Nanobody variants against human carboxypeptidase Z

The target was human carboxypeptidase Z (CPZ): NPAGECHRPPAADSATCVDLQLRTCSDAAYNHTTFPNLLQHRSWEVVEASSEYILLSVLHQLLEGQCNPDLRLLGCAVLAPRCEGGWVRRPCRHICEGLREVCQPAFDAIDMAWPYFLDCHRYFTREDEGCYDP

The starting nanobody, numbered sequentially along its chain, was: QVQLQESGGGLVQPGGSLRLSCAASGFTFDDYGMSWVRQAPGEGREWVSSISSSGGRTWYADSVKGRFTIARDNVKNTLYLLMDSLKSDDTAVYYCAKPHSKGFFFSRDYWGQGTQVTVSS

Computed backbone of the complex, before any changes:
């Protein structure tokens, strides 16, 4: 159905699910994603060239192993959102919020702000809106 | 008005050395951590190294540890990458990157034009 339908689940268009092909995200609990992703990237070439993906791929080194793999997998849910049966699933907001609280000291230790592309209110949805736990 | 100008690239033999520079203007340089990123033909961009705003902490990709040194001069507003023991795999365009916000190391909007490093046998 075209993007004019009310959002339950949140897919505005029929999502075409494609194989997840990001090495940084190879251990995600799902194998399929879609384009555009939650940051509006439209191809693997664009994703792999993006600052967001580059940061995500090295974040564990910057944080000296803290918060890995949970933080990396949270970012994967934004860059390669779960696509299942033709529908896009958004990750749960409370998972993002909980992880931010636990990981904030590690970011503070290196004087790094929480990544803008992991904004818990912008990219993550409430449980009552059909989110999943990444 | 953020400007980043990379220089110092060139053609070098394996085992050789190069020093890259990035002249920064249009922002308060010493408020931001900075990074080097490289891109080989047909490849995605690869993070190389980062340095904190003061220069007190540095980070390196495993592929360059022990061979590359990142440094900054906060008086001259210049970021450096000293590259030793260069290999053919280091052939790439090297970019310096300023983060979007203080403390965040990468930004989509703030990359220089890059400088080409070619290591040929």
């Amino acid at each position: 159905n075209p993007a004019g339908e009310c959002h339950r689940p949140p897919a505005a268009d029929s999502a075409t699910c494609v194989d997840l092909q990001l090495r940084t995200c190879s251990d995600a609990a799902y194998n399929h994603t879609t384009f555009p992703n939650l940051l509006q990237h439209r191809s693997w070439e664009v994703v792999e060239a993006s600052s967001e993906y580059i940061l995500l791929s090295v974040l564990h080194q910057l944080l000296e192993g803290q918060c890995n793999p949970d933080l990396r997998l949270l970012g994967c849910a934004v860059l390669a959102p779960r696509c299942e049966g033709g529908w896009v699933r958004r990750p749960c907001r409370h998972i993002c919020e909980g992880l931010r609280e636990v990981c904030q000291p590690a970011f503070d230790a290196i004087d790094m702000a929480w990544p803008y592309f992991l904004d818990c209110h912008r990219y993550f949805t409430r449980e009552d809106e059909g989110c999943y736990d990444p | 008005q953020v400007q980043l100008q990379e220089s110092g690239g060139g053609l070098v033999q394996p085992g050789g050395s190069l020093r890259l520079s990035c002249a920064a203007s249009g922002f308060t340089f010493d408020d931001y951590g900075m990074s080097w990123v490289r891109q080989a033909p047909g490849e995605g961009r690869e993070w190389v190294s980062s340095i904190s705003s003061s220069g007190g902490r540095t980070w390196y990709a495993d592929s360059v540890k022990g061979r590359f040194t990142i440094a900054r001069d906060n008086v001259k507003n210049t970021l450096y990458l000293l590259m030793d023991s260069l290999k053919s795999d280091d052939t790439a365009v090297y970019y310096c990157a300023k983060p979007h916000s203080k403390g965040f190391f990468f930004s989509r909007d703030y990359w220089g034009q890059g400088t080409q490093v070619t290591v040929s046998s």

All structures and binding outcomes described here were predicted by computation, and none was measured.

The first mutant carried F105E in the nanobody's CDR3, where the phenylalanine had rested against target L62 and M112. Predicted binding was essentially unchanged, and the starting sequence remained the working design. The glutamate found no steady partner and the nanobody shifted. Binder F104 and F106 left target L55, and binder R57 traded its salt bridge with target E64 for contact with I110. Binder R45 reached target A49, while binder S53 hydrogen-bonded to target D111. These new contacts may have offset the lost hydrophobic packing.

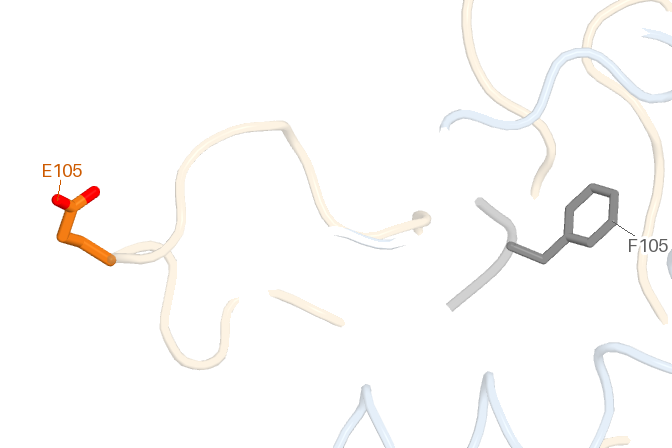
F105E is shown with the old binder laid onto the new pose, the old side chain gray and the new one orange; target residues, blue in close-ups, are too distant to appear here. Throughout, dashed lines are the polar contacts of just the one model drawn; the text counts only contacts that most of the models share.

G103V added a side chain to a CDR3 glycine that had only grazed target D111, M112 and A113. The mutant came out behind in the prediction and was dropped. It could not be placed reliably on the target, so the cause is uncertain, but a β-branched residue may restrict the backbone shape that the loop needs here.

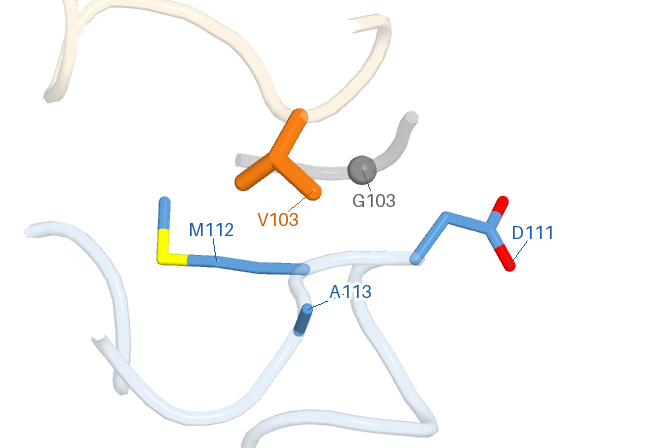
G103V is shown with target D111, M112 and A113.

F104Y+S107P changed two CDR3 residues. Binder F104 had packed against target L55, M112, P115 and Y116, while binder S107 had made glancing contact with target S51. The pair improved predicted binding and became the working design. The tyrosine kept the phenylalanine's partners and the proline's backbone hydrogen-bonded to target S51, although binder R57 lost its salt bridge to target E64. Proline may have stiffened the loop in a useful shape, but this mutant could not separate the two mutations.

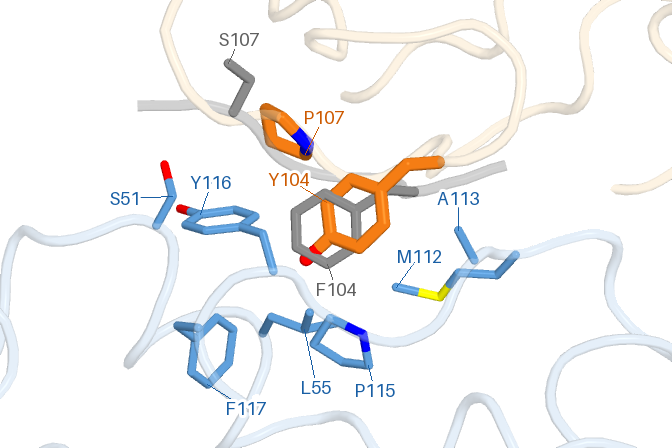
F104Y+S107P is shown with target S51, L55, M112, A113, P115, Y116 and F117.

F105Y put a hydroxyl on the binder ring that lay against target L62, I110 and M112. It underperformed badly in silico, and the phenylalanine stayed. No dependable pose emerged. One possible reason is that a hydroxyl at the ring's tip would face nonpolar side chains with nothing to hydrogen-bond to.

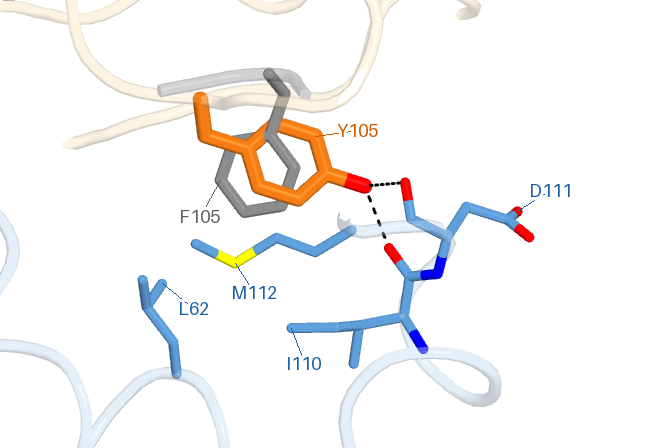
F105Y is shown with target L62, I110, D111 and M112.

W59S+Y104F replaced a CDR2 tryptophan that touched target L62 and I110, and removed the hydroxyl from the CDR3 tyrosine that met target L55, M112, P115 and Y116. Predicted binding was sharply reduced, and neither mutation was kept. The model gave no trustworthy placement. Losing the large indole seemed the likelier cause, though the paired change left that open.

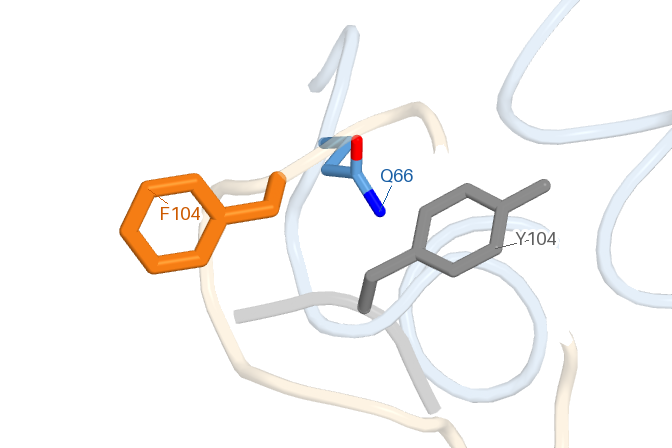
Y104F is shown near target Q66, with the old binder laid onto the new pose.

G103R replaced the CDR3 glycine, whose backbone by now hydrogen-bonded to that of target A113. This mutant came out about level in the prediction, so the working design kept glycine. Arginine preserved the backbone bond and added a salt bridge to target D111. Elsewhere, binder F105 lost target I110, binder F106 lost target V58, and binder R108 lost its hydrogen bond to target S51. The gain and losses may have cancelled. Arginine is larger than valine but unbranched near the backbone, which suggests that shape mattered more than size here.

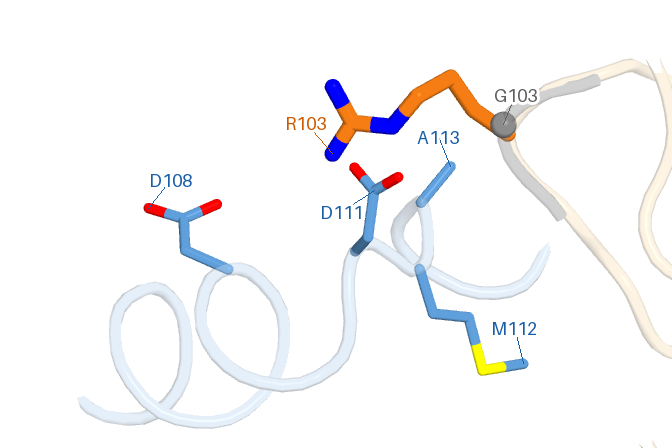
G103R is shown with target D108, D111, M112 and A113.

R108T shortened a CDR3 residue that leaned on target Y116 and hydrogen-bonded through its backbone to target S51. The mutation was expected to hurt binding and was set aside. With no reliable pose, contacts could not explain the result, though threonine may have been too short to cover this part of the target.

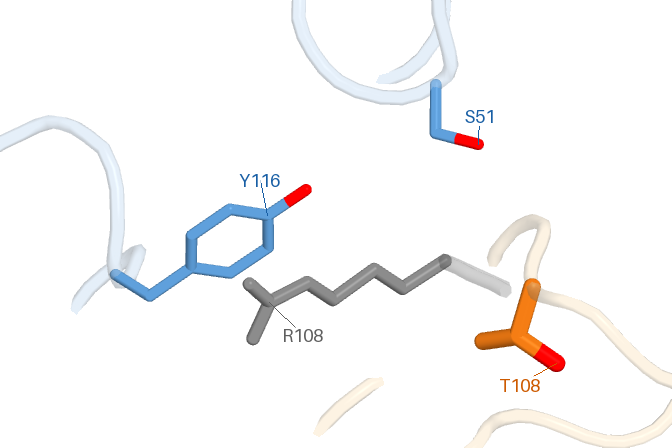
R108T is shown with target S51 and Y116.

F105W enlarged the CDR3 ring that sat against target L62, I110 and M112. The mutant came out far ahead in the prediction and became the working design. Tryptophan still packed against target L62 and M112, and it also hydrogen-bonded to the target backbone at I110 and D111. Framework D62 of the binder gained contact with target Q61, while binder P107 and R108 lost their backbone bonds to target S51. The indole probably suited this site by combining a broad nonpolar face with an NH that could reach the backbone, a geometry that tyrosine's hydroxyl may not offer.

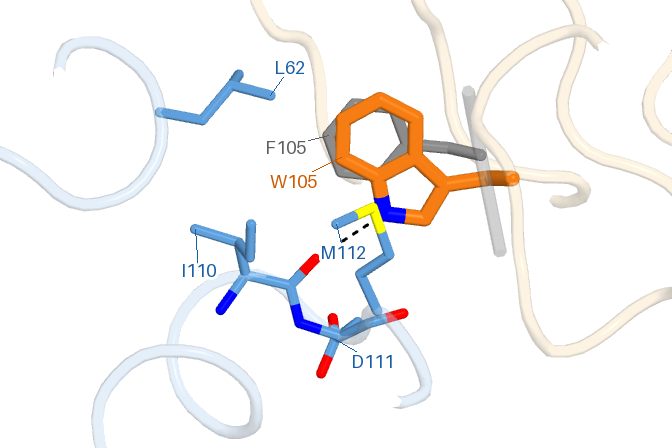
F105W is shown with target L62, I110, D111 and M112.

R108Y put an aromatic ring in place of the CDR3 arginine, whose remaining contact was with target Y116. It probably underperformed in silico and was not adopted. The tyrosine lay against target S51 and made a backbone hydrogen bond to it. Binder R45 gained a backbone bond with target E48, and binder R57 and Y104 packed against target D111. However, binder Y104 left target Y116, and binder F106 left target I54 and V58. The new contacts may not have repaid that lost packing.

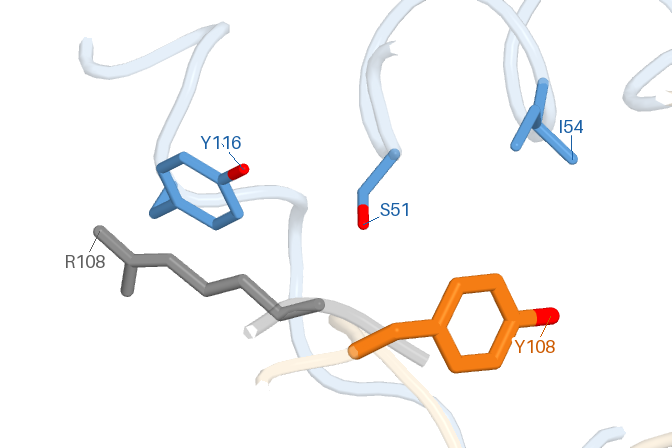
R108Y is shown with target S51, I54 and Y116.

W59S, this time alone, removed the CDR2 indole from target L62 and I110. Predicted binding was greatly reduced, and tryptophan was retained. The mutant had no convincing pose, plausibly because a small polar serine cannot cover those hydrophobic side chains. This suggested that W59S could have accounted for the earlier W59S+Y104F result by itself.

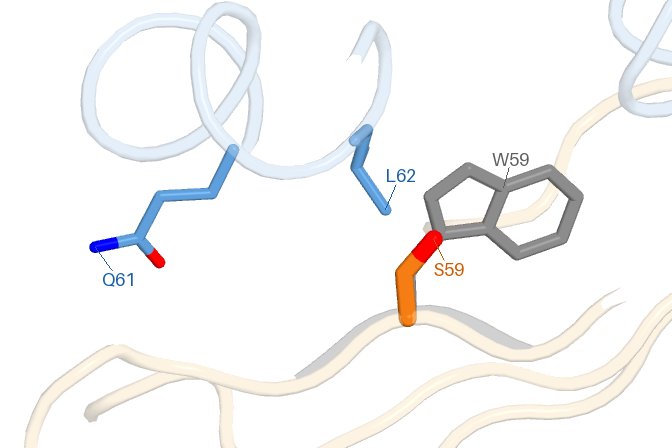
W59S is shown with target Q61 and L62, with the old binder laid onto the new pose.

P107S restored the starting serine in CDR3, where the proline only brushed target S51. The mutant fell far behind in the prediction and was discarded. No bound arrangement could be assigned with confidence. Since the proline touched so little, its value probably lay in constraining the loop, which also supported a role for it in the gain from F104Y+S107P.

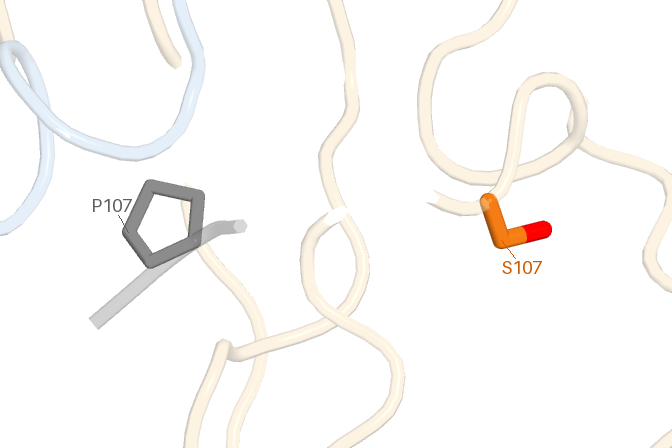
P107S is shown with the old binder laid onto the new pose and no target residue near enough to draw.

P107D placed a negative charge at the same position, again removing the proline's light contact with target S51. It underperformed by a wide margin in silico, so proline stayed. The aspartate touched target Y116, binder R45 gained target E48 and A49, and binder W47 exchanged target L62 for Q61. Binder R57 lost the hydrogen bond to the target A109 backbone and the salt bridge with target D111 that it made in the working design. As with serine, a less constrained loop may have unsettled the wider interface.

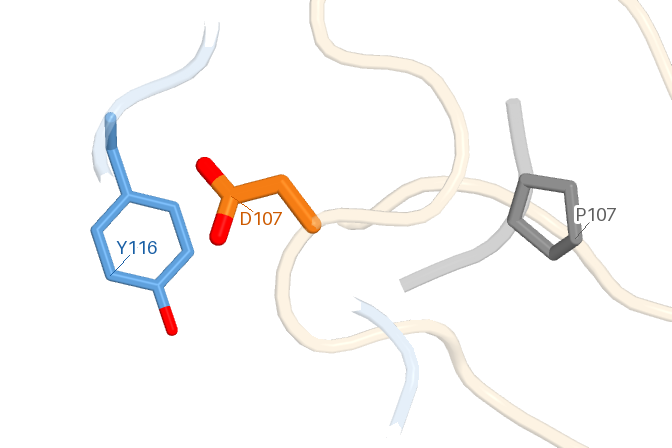
P107D is shown with target Y116, with the old binder laid onto the new pose.

R108W exchanged the CDR3 arginine beside target Y116 for tryptophan. This mutant outperformed the working design in silico and replaced it. The indole settled against target S51 and I54. Binder Y104 moved from target Y116 to D111 and A113, and binder F106 gave up target I54 and V58 while gaining S51. R108Y had caused the same losses, but only tryptophan took over the contact with target I54, which may explain why the two aromatic residues fared differently.

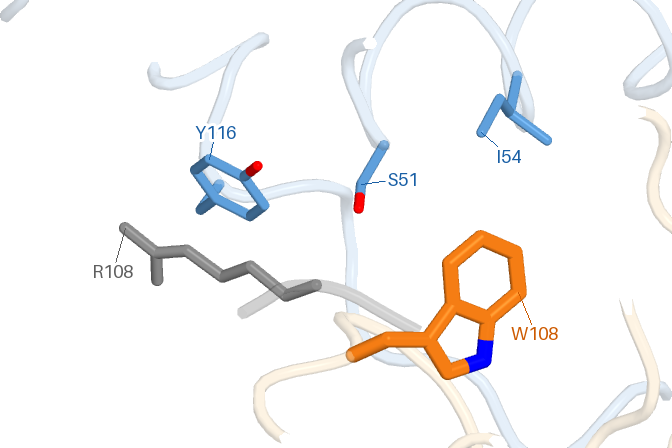
R108W is shown with target S51, I54 and Y116.

R57Y replaced the CDR2 arginine that hydrogen-bonded to the backbone of target A109 and formed a salt bridge with target D111. The mutation was expected to hurt binding and was not carried forward. Tyrosine made no lasting contact with the target, probably because a neutral ring could not reproduce arginine's charge and flexible reach.

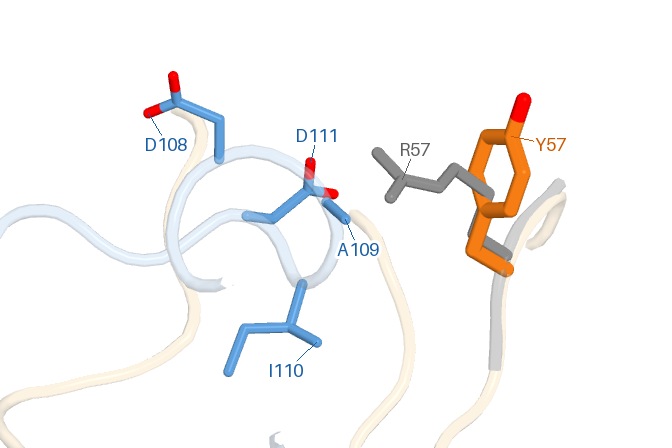
R57Y is shown with target D108, A109, I110 and D111.

The best design overall carried F104Y+F105W+S107P+R108W and came out far ahead of the start in the prediction, with a confidently modelled interface. Its sequence was: QVQLQESGGGLVQPGGSLRLSCAASGFTFDDYGMSWVRQAPGEGREWVSSISSSGGRTWYADSVKGRFTIARDNVKNTLYLLMDSLKSDDTAVYYCAKPHSKGYWFPWDYWGQGTQVTVSS

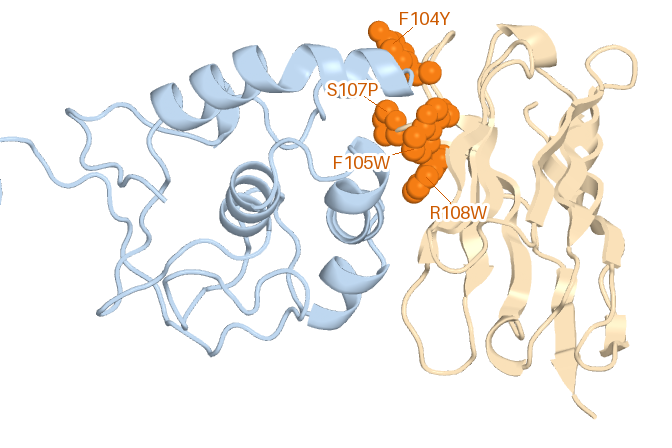
The whole final complex is shown with the target pale blue, the binder pale orange and the side chains that differ from the start as orange spheres.

The predictions favored a binder that covered the target's hydrophobic helical residues I54, L55, V58, L62 and I110, along with the neighboring loop around M112, mostly with aromatic side chains. Binder position 105 did best as tryptophan, which packed against target L62 and M112 while hydrogen-bonding to the backbone of I110. Tryptophan was also preferred at binder 108, over target S51 and I54, and at binder 59, against target I110 and D111. Binder 107 favored proline, probably for loop shape, and binder 57 favored arginine, paired with target D111 and the A109 backbone.

Binder Y104 covered target D111, M112 and A113, although its advantage over phenylalanine was never isolated. Binder F106 lay against target S51, L55, M112, Y116 and F117. From the framework, R45 met target I54, W47 met target V58 and L62, and D62 met target Q61. Neither F106 nor these framework residues were varied, so their preferences remained untested.

On the binder, the predictions argued against serine at 59, serine or aspartate at 107, valine at 103, tyrosine at 57 or 105, and threonine or probably tyrosine at 108. Adding charge through G103R or F105E brought no predicted gain. Aromatic residues were not interchangeable in these models, which favored rings that could also reach a particular partner, such as the target backbone at I110 or the side chain of I54.